Tuning a minibinder against a RidA family protein

The target is a RidA family protein from Rhodobacterales: MSPAICSGTHLFLTGITGSGPDGAMSADPVAQFRAVFEKAAGVLDAAGLTLDALVEMTSYHIGLRDHFEAFDTLRREVLSEPYPAWTAVEVAGLRRPGAVVEVRFIAQTERAL

The starting minibinder is: DDDADYVIDIRHKGKNYRIYVNEVSGAPDSPYNYIPYEVVIKDENGNVIYKRKILAKRSKLLRVLQIVIDRVKRALD

Predicted complex (target, then binder):
């Protein structure tokens, strides 16, 4: 499966869940949130980009009301202004067992300063 | 004052730039051992021309910084 598809000046990342290096899904939601951004950084690095290239993100949550503040805090810790355009939604389920978050990112390959 | 964790000087098209890199204090649990860094680039007059965060493994920081530097150089062309 392709981790990302380039179209024009944009890179579309496949949805990212918070599984760790052993493939396990942590019971700690914050660990899953951190893993999402770290995996995204890895995909972007392979494409010659960094997280500062992100322009849009859509996050799909289980337990959004309980965990939103923690996710938003981490988002602000690892990203910087101007932040990607962001939509966060509660979903009935995610395909990966134990997942509480999945994020779809879009990056721009030719970003102005 | 060069009180950043790392300071890198670069030259591009006859002008000097200074890059300040600081580890951002934050959550301790990093599943893939990535560290958030704040990268600030100033021109010769001290103007901030770039200020963004990156997420990189410590052992790969210089390579990821080169990605940033190359993108900034292209934007200055």
């Amino acid at each position: 499966m392709s981790p990302a598809i380039c179209s024009g000046t944009h890179l579309f990342l496949t949805g990212i869940t918070g599984s760790g290096p052993d493939g396990a899904m942590s019971a700690d939601p914050v660990a899953q949130f951190r893993a999402v951004f770290e995996k995204a950084a890895g995909v972007l690095d392979a494409a010659g980009l960094t997280l500062d290239a992100l322009v849009e993100m859509t996050s799909y949550h289980i337990g959004l009301r309980d965990h939103f503040e923690a996710f938003d805090t981490l988002r602000r810790e690892v990203l910087s202004e101007p932040y990607p355009a962001w939509t966060a939604v509660e979903v009935a389920g995610l395909r990966r067992p134990g997942a509480v978050v999945e994020v779809r990112f879009i990056a721009q390959t030719e970003r102005a300063l | 004052d060069d009180d950043a964790d790392y300071v890198i000087d670069i030259r591009h098209k006859g002008k000097n730039y200074r890059i300040y890199v600081n580890e951002v204090s934050g959550a301790p649990d990093s599943p893939y051992n990535y560290i958030p860094y704040e990268v600030v680039i100033k021109d010769e007059n001290g103007n901030v021309i770039y200020k963004r965060k990156i997420l990189a493994k410590r052992s790969k920081l210089l390579r990821v910084l080169q990605i940033v530097i190359d993108r900034v150089k292209r934007a200055l062309d």

All structures and binding outcomes here are computed, not measured.

Q: K53, on the binder's fourth strand, hydrogen-bonds to the backbone of target R76, E77 and S80 and lies against V78 and L79. Can K53L out-bind the parent sequence, the best design so far?

A: No, it is predicted to fall far short, and the mutant cannot be placed reliably. Leucine lacks the amine that probably anchors lysine to the backbone carbonyls.

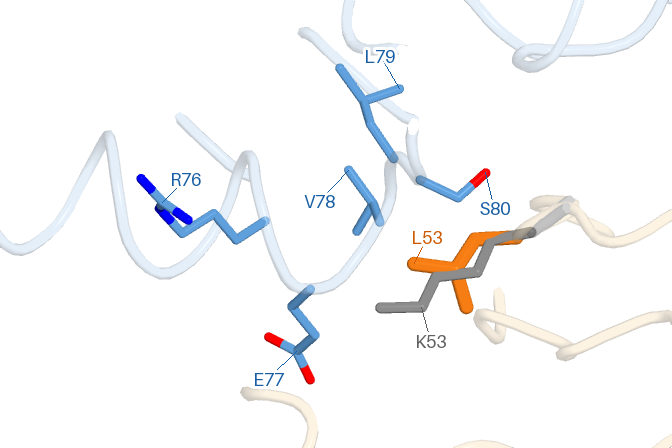
K53L overlaid on the parent's pose near target R76 to S80, with the old side chain gray, the new one orange and target residues blue. Dashes in these pictures mark polar contacts in a single prediction; only those that persist from model to model count as bonds in the text.

Q: Binder R52 hydrogen-bonds to the backbone of target D52 and E81, while helix residue R71 only grazes the region around R111. Would I regret ordering R52Q with R71H?

A: Probably; predicted binding gets far worse, with no dependable pose. Both substitutions remove an arginine near acidic target residues, but either could be responsible.

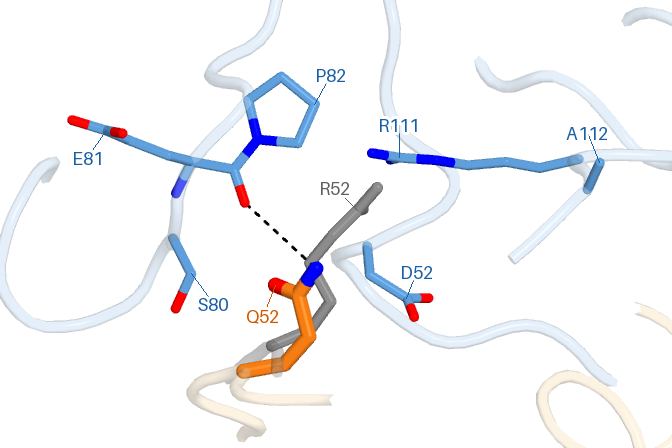
R52Q near target D52, E81 and R111.

Q: Does R52K alone, at that same contact with target D52 and E81, leave affinity intact?

A: Yes, predicted affinity is about the same, and the parent stays. Lysine still rests on target D52 and bonds to the E81 backbone, suggesting that another long, positive side chain can do this job.

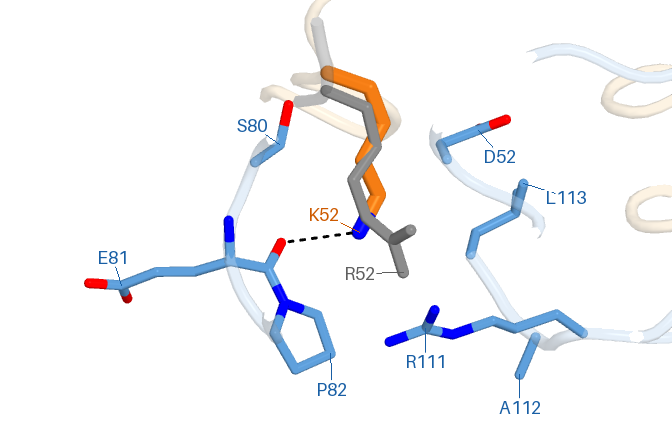
R52K near target D52, S80 and E81.

Q: I67, on the binder's helix, sits against target G48, L49 and T50. Can I67H out-bind the parent sequence?

A: Yes, the prediction improves, and I67H is carried forward. Histidine keeps those contacts and adds a hydrogen bond to target D45, likely because its ring offers both a packing surface and a polar nitrogen.

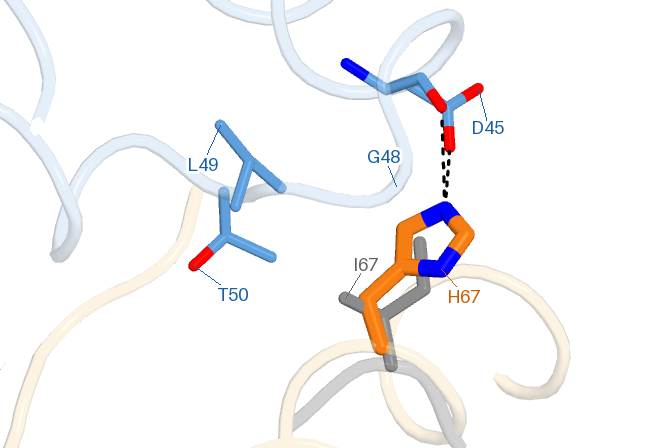
I67H with target D45, G48, L49 and T50.

Q: Binder K53 still grips the target backbone at R76, E77 and S80. Is K53E an order I'd regret?

A: Probably; computed binding is far worse, and no trustworthy complex emerges. Like leucine, glutamate cannot donate side-chain hydrogen bonds to carbonyls, and it may also repel target E77.

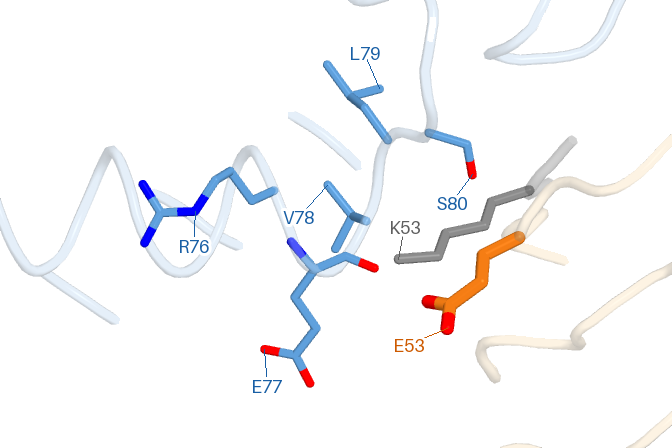
K53E beside target R76 to S80.

Q: Binder Y50, on the fourth strand, hydrogen-bonds to target D52 and touches L113, while helix residue R63 forms a salt bridge with D45. Does Y50Q with R63F preserve affinity?

A: No, predicted affinity drops sharply and the pose becomes uncertain. Losing the aromatic ring, the charge pair or both could explain it.

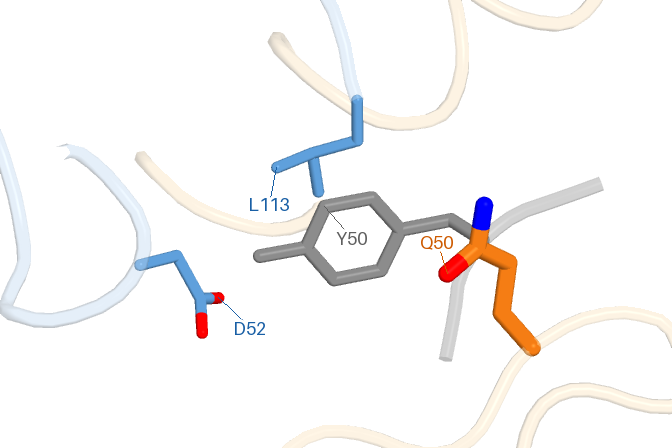
Y50Q with target D52 and L113.

Q: L55, also on the binder's fourth strand, nestles against target F37, E38, A41 and L51. Can L55K beat the parent?

A: No, it falls far short in the prediction, without a credible docking position. Burying a charge in this mostly hydrophobic patch is probably too costly.

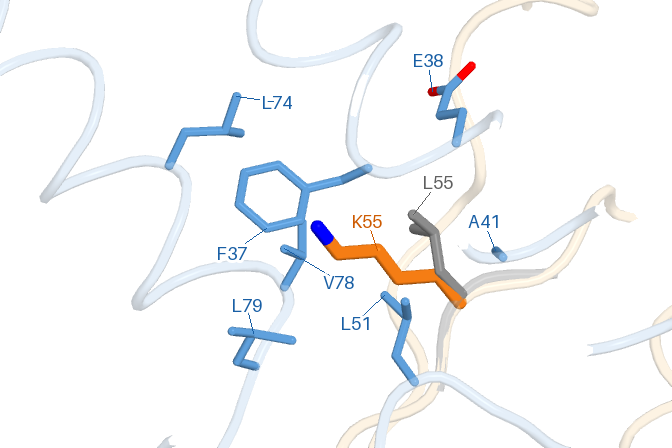
L55K overlaid on the parent's pose near target F37, A41 and L51.

Q: P36, on the binder's third strand, brushes target R34 and E77, and helix residue V64 brushes D45 and T50. Would I regret P36T with V64A?

A: No, predicted binding improves, and both join the parent sequence. Neither new residue makes much contact, but binder R63 engages target D45 more closely and binder R71 now rests on L49. The helix may be settling better, though neither substitution can take sole credit.

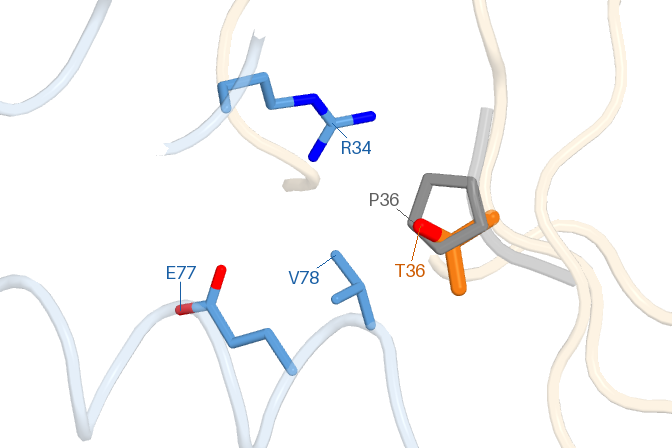
P36T near target R34, E77 and V78.

Q: In the binder's loop, V24 makes no lasting contact, while Y34 lies on target E38 and A41 and bonds through its backbone to R34. Does affinity survive V24L with Y34W?

A: No, it is predicted to drop steeply. Tryptophan reaches target G42, but binder P31 leaves R34 and A35, and binder Y32 loses its bond to S19. The loop seems displaced.

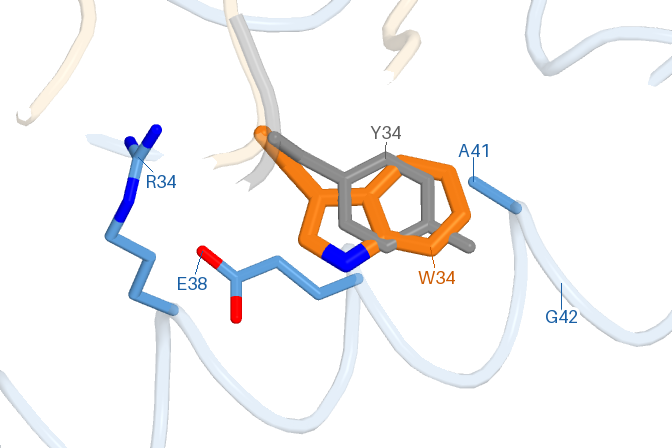
Y34W with target R34, E38, A41 and G42.

Q: Can Y34W alone, replacing the tyrosine on target E38 and A41, out-bind the parent?

A: No, modelled binding is far worse, so this substitution is damaging by itself. It again reaches target G42 while binder P31 loses R34, suggesting that the larger ring unseats its neighbors.

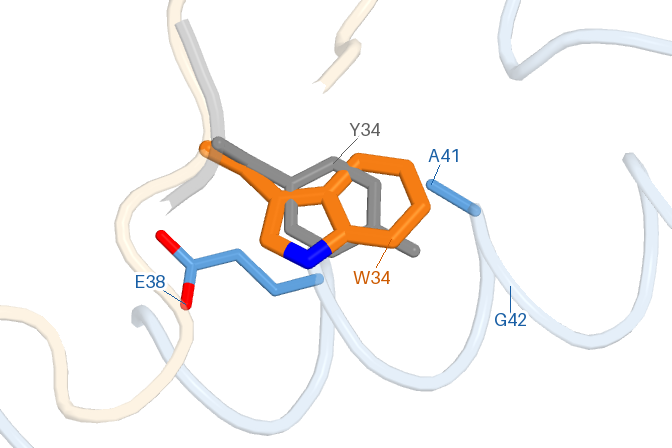
Y34W beside target E38, A41 and G42.

Q: Binder loop residue A27 skims target R34. Binder R71 now forms a salt bridge with target D52, bonds to the Q108 and R111 backbone, and touches L49, A53 and A112. Would I regret A27E with R71S?

A: Probably; predicted binding gets worse. E27 finds no steady partner, and S71 contacts only target R111. Losing arginine's reach is a plausible cause, though it is not isolated here.

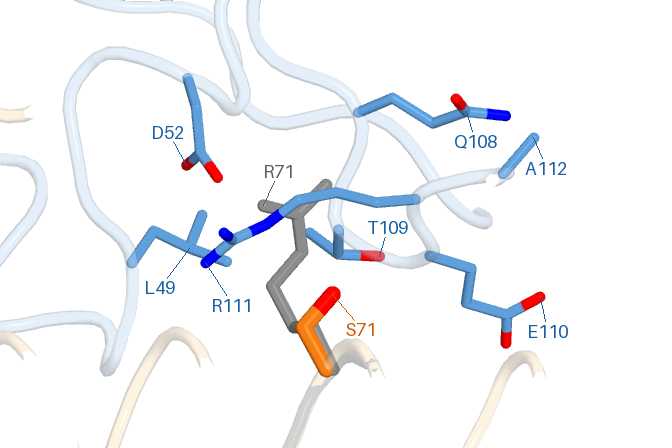
R71S near target L49, D52 and Q108 to A112.

Q: Binder loop residue N33 has only a glancing contact with target E38. Does N33A leave affinity intact?

A: No, computed affinity drops. Alanine makes no steady contact, binder S30 loses its bond to target E38, and binder P31 comes off R34 and A35. Asparagine may help shape the loop.

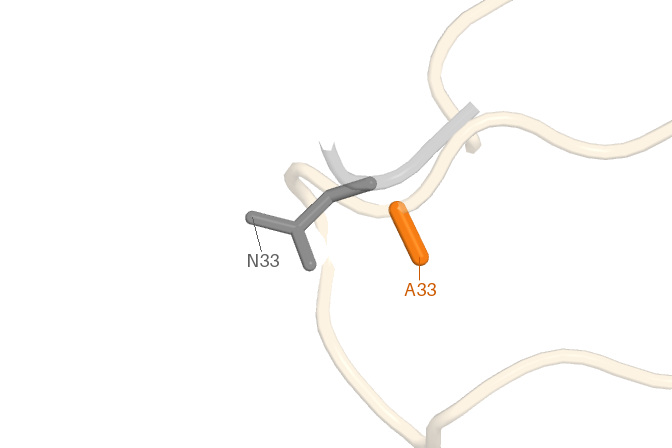
N33A, with no target residue close enough to draw.

Q: Binder Y32 bonds to the backbone of target S19 and G20 and fits against P21, A35, E38 and K39. Binder H67 holds target D45 and covers G48 to T50. Can Y32M with H67N outdo the parent?

A: No, it is predicted to fall far short. Methionine keeps most of the packing but, lacking a hydroxyl, loses the bonds to target S19 and G20. Asparagine touches only G48. Both losses may contribute.

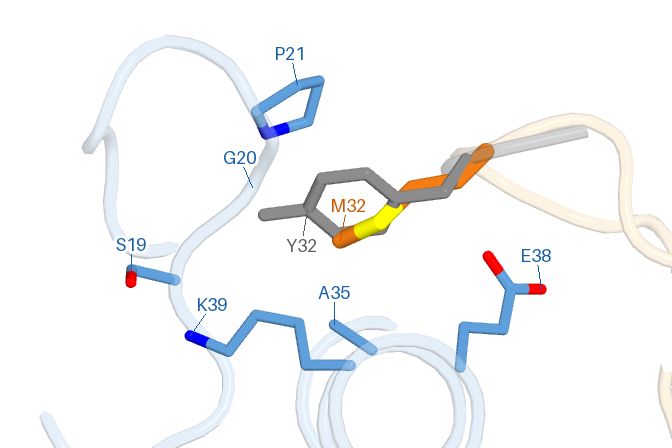
Y32M among target S19, G20, P21, A35, E38 and K39.

Q: Binder L55 fills the patch formed by target F37, E38, A41, L51 and V78. Is L55F an order I'd regret?

A: Probably; modelled binding worsens. Phenylalanine keeps most contacts but loses target A41. It does less harm than lysine, suggesting that the site needs hydrophobicity and also favors leucine's shape.

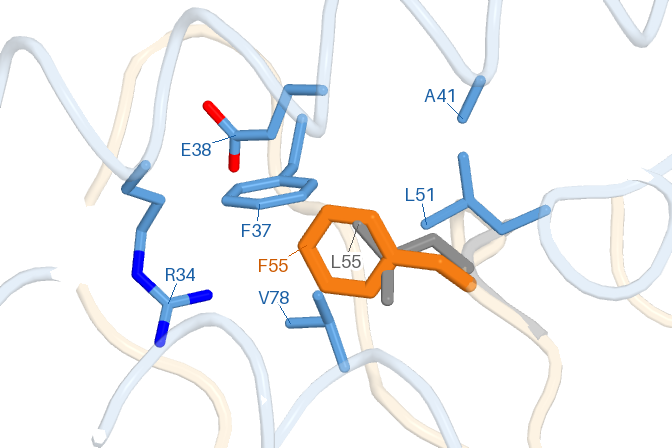
L55F against target F37, A41, L51 and V78.

Q: Binder R52 now lies along target D52 and P82 and bonds to the E81 backbone. Does R52N preserve affinity?

A: No, predicted affinity falls. Asparagine touches only target D52. It probably lacks the reach and charge that arginine and lysine share.

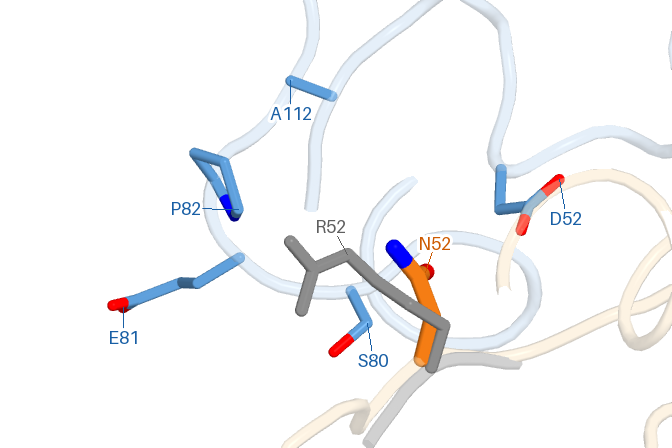
R52N near target D52, E81 and P82.

Q: On the binder's helix, R63 forms a salt bridge with target D45, while R74 forms one with E110 and bonds to the T109 backbone. Can R63Y with R74T out-bind the parent?

A: No, it falls short in the prediction. Neither replacement keeps a steady contact. The lost charge pairs likely matter, though their shares are unknown.

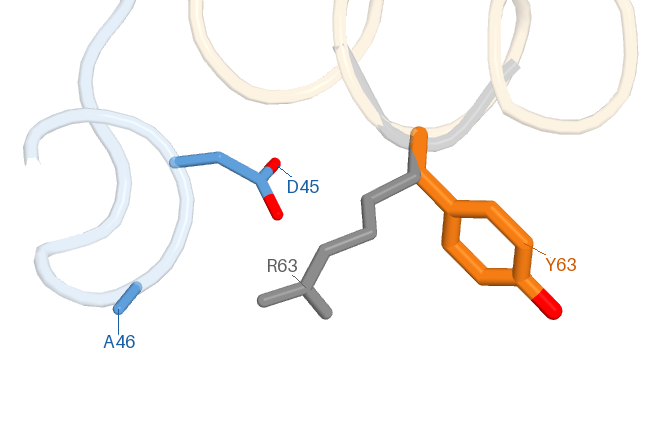
R63Y near target D45 and A46.

Q: Binder A27 makes only light contact with target R34. Would I regret ordering A27K?

A: Not really; predicted binding is essentially unchanged, and the parent stays. Lysine gains a salt bridge with target E77, but a pair on a loop at the interface's edge may be too exposed to add much.

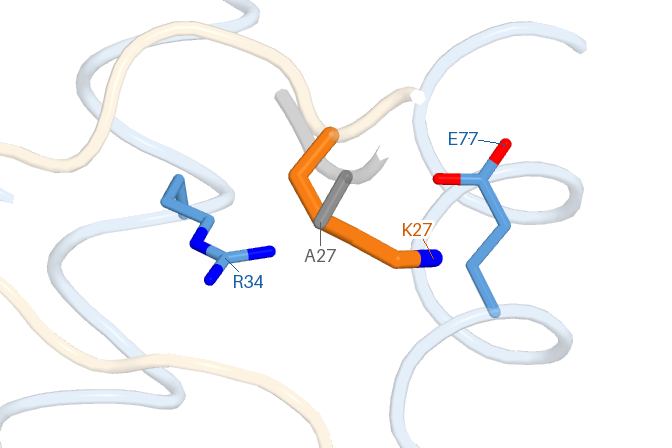
A27K near target R34 and E77.

Q: Binder H67 hydrogen-bonds to target D45 and covers G48, L49 and T50. Does H67S leave affinity intact?

A: No, computed affinity drops. Serine bonds only to the target's G48 backbone, and binder R71 loses some of its hold. Like asparagine, serine seems too small to cover the patch and reach D45.

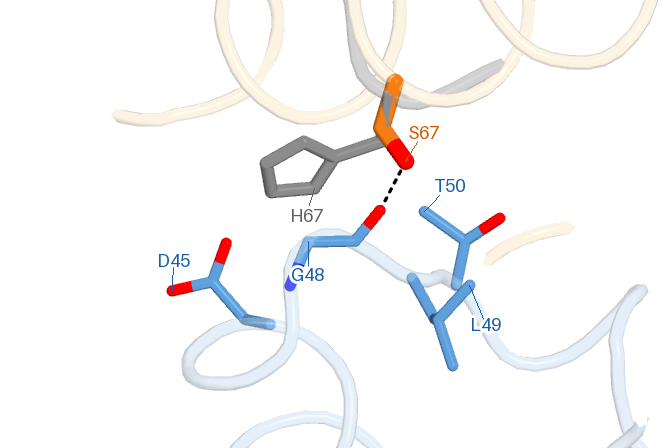
H67S with target D45, G48, L49 and T50.

The best design carries P36T, V64A and I67H. It has a confidently modelled interface and is predicted to bind far better than the start: DDDADYVIDIRHKGKNYRIYVNEVSGAPDSPYNYITYEVVIKDENGNVIYKRKILAKRSKLLRALQHVIDRVKRALD

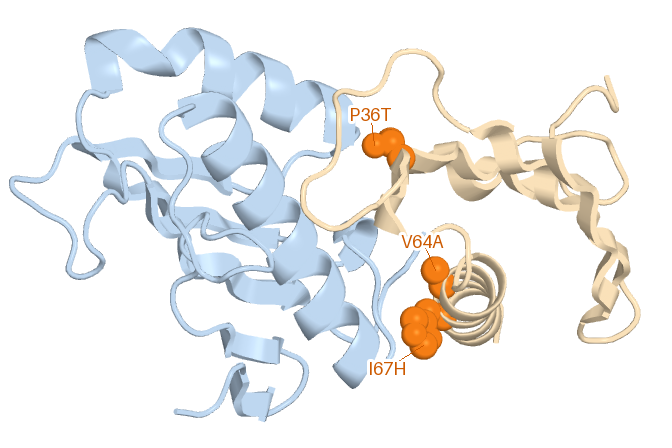
The final complex, with the target pale blue, the binder pale orange and the changed side chains as orange spheres.

So what does this target want? On the binder's fourth strand, the predictions favor lysine at 53 for the target backbone at R76 and E77, arginine or lysine at 52 to reach E81, and leucine at 55 for the hydrophobic patch around F37. On the helix, they favor histidine at 67, which both packs and bonds to target D45, in a design that also has T36 and A64.

Binder R63, R71 and R74 pair with target D45, D52 and E110, while binder Y32 and Y50 combine packing with hydrogen bonds. These look worth keeping, though each was changed only alongside another residue. In the loop, the predictions favor keeping Y34 and N33, which seems to help despite its slight contact.

They argue against larger rings at binder positions 34 and 55, a charge at 55, leucine or glutamate at 53, and short side chains at 52 and 67. An extra salt bridge from position 27 brings no clear predicted gain.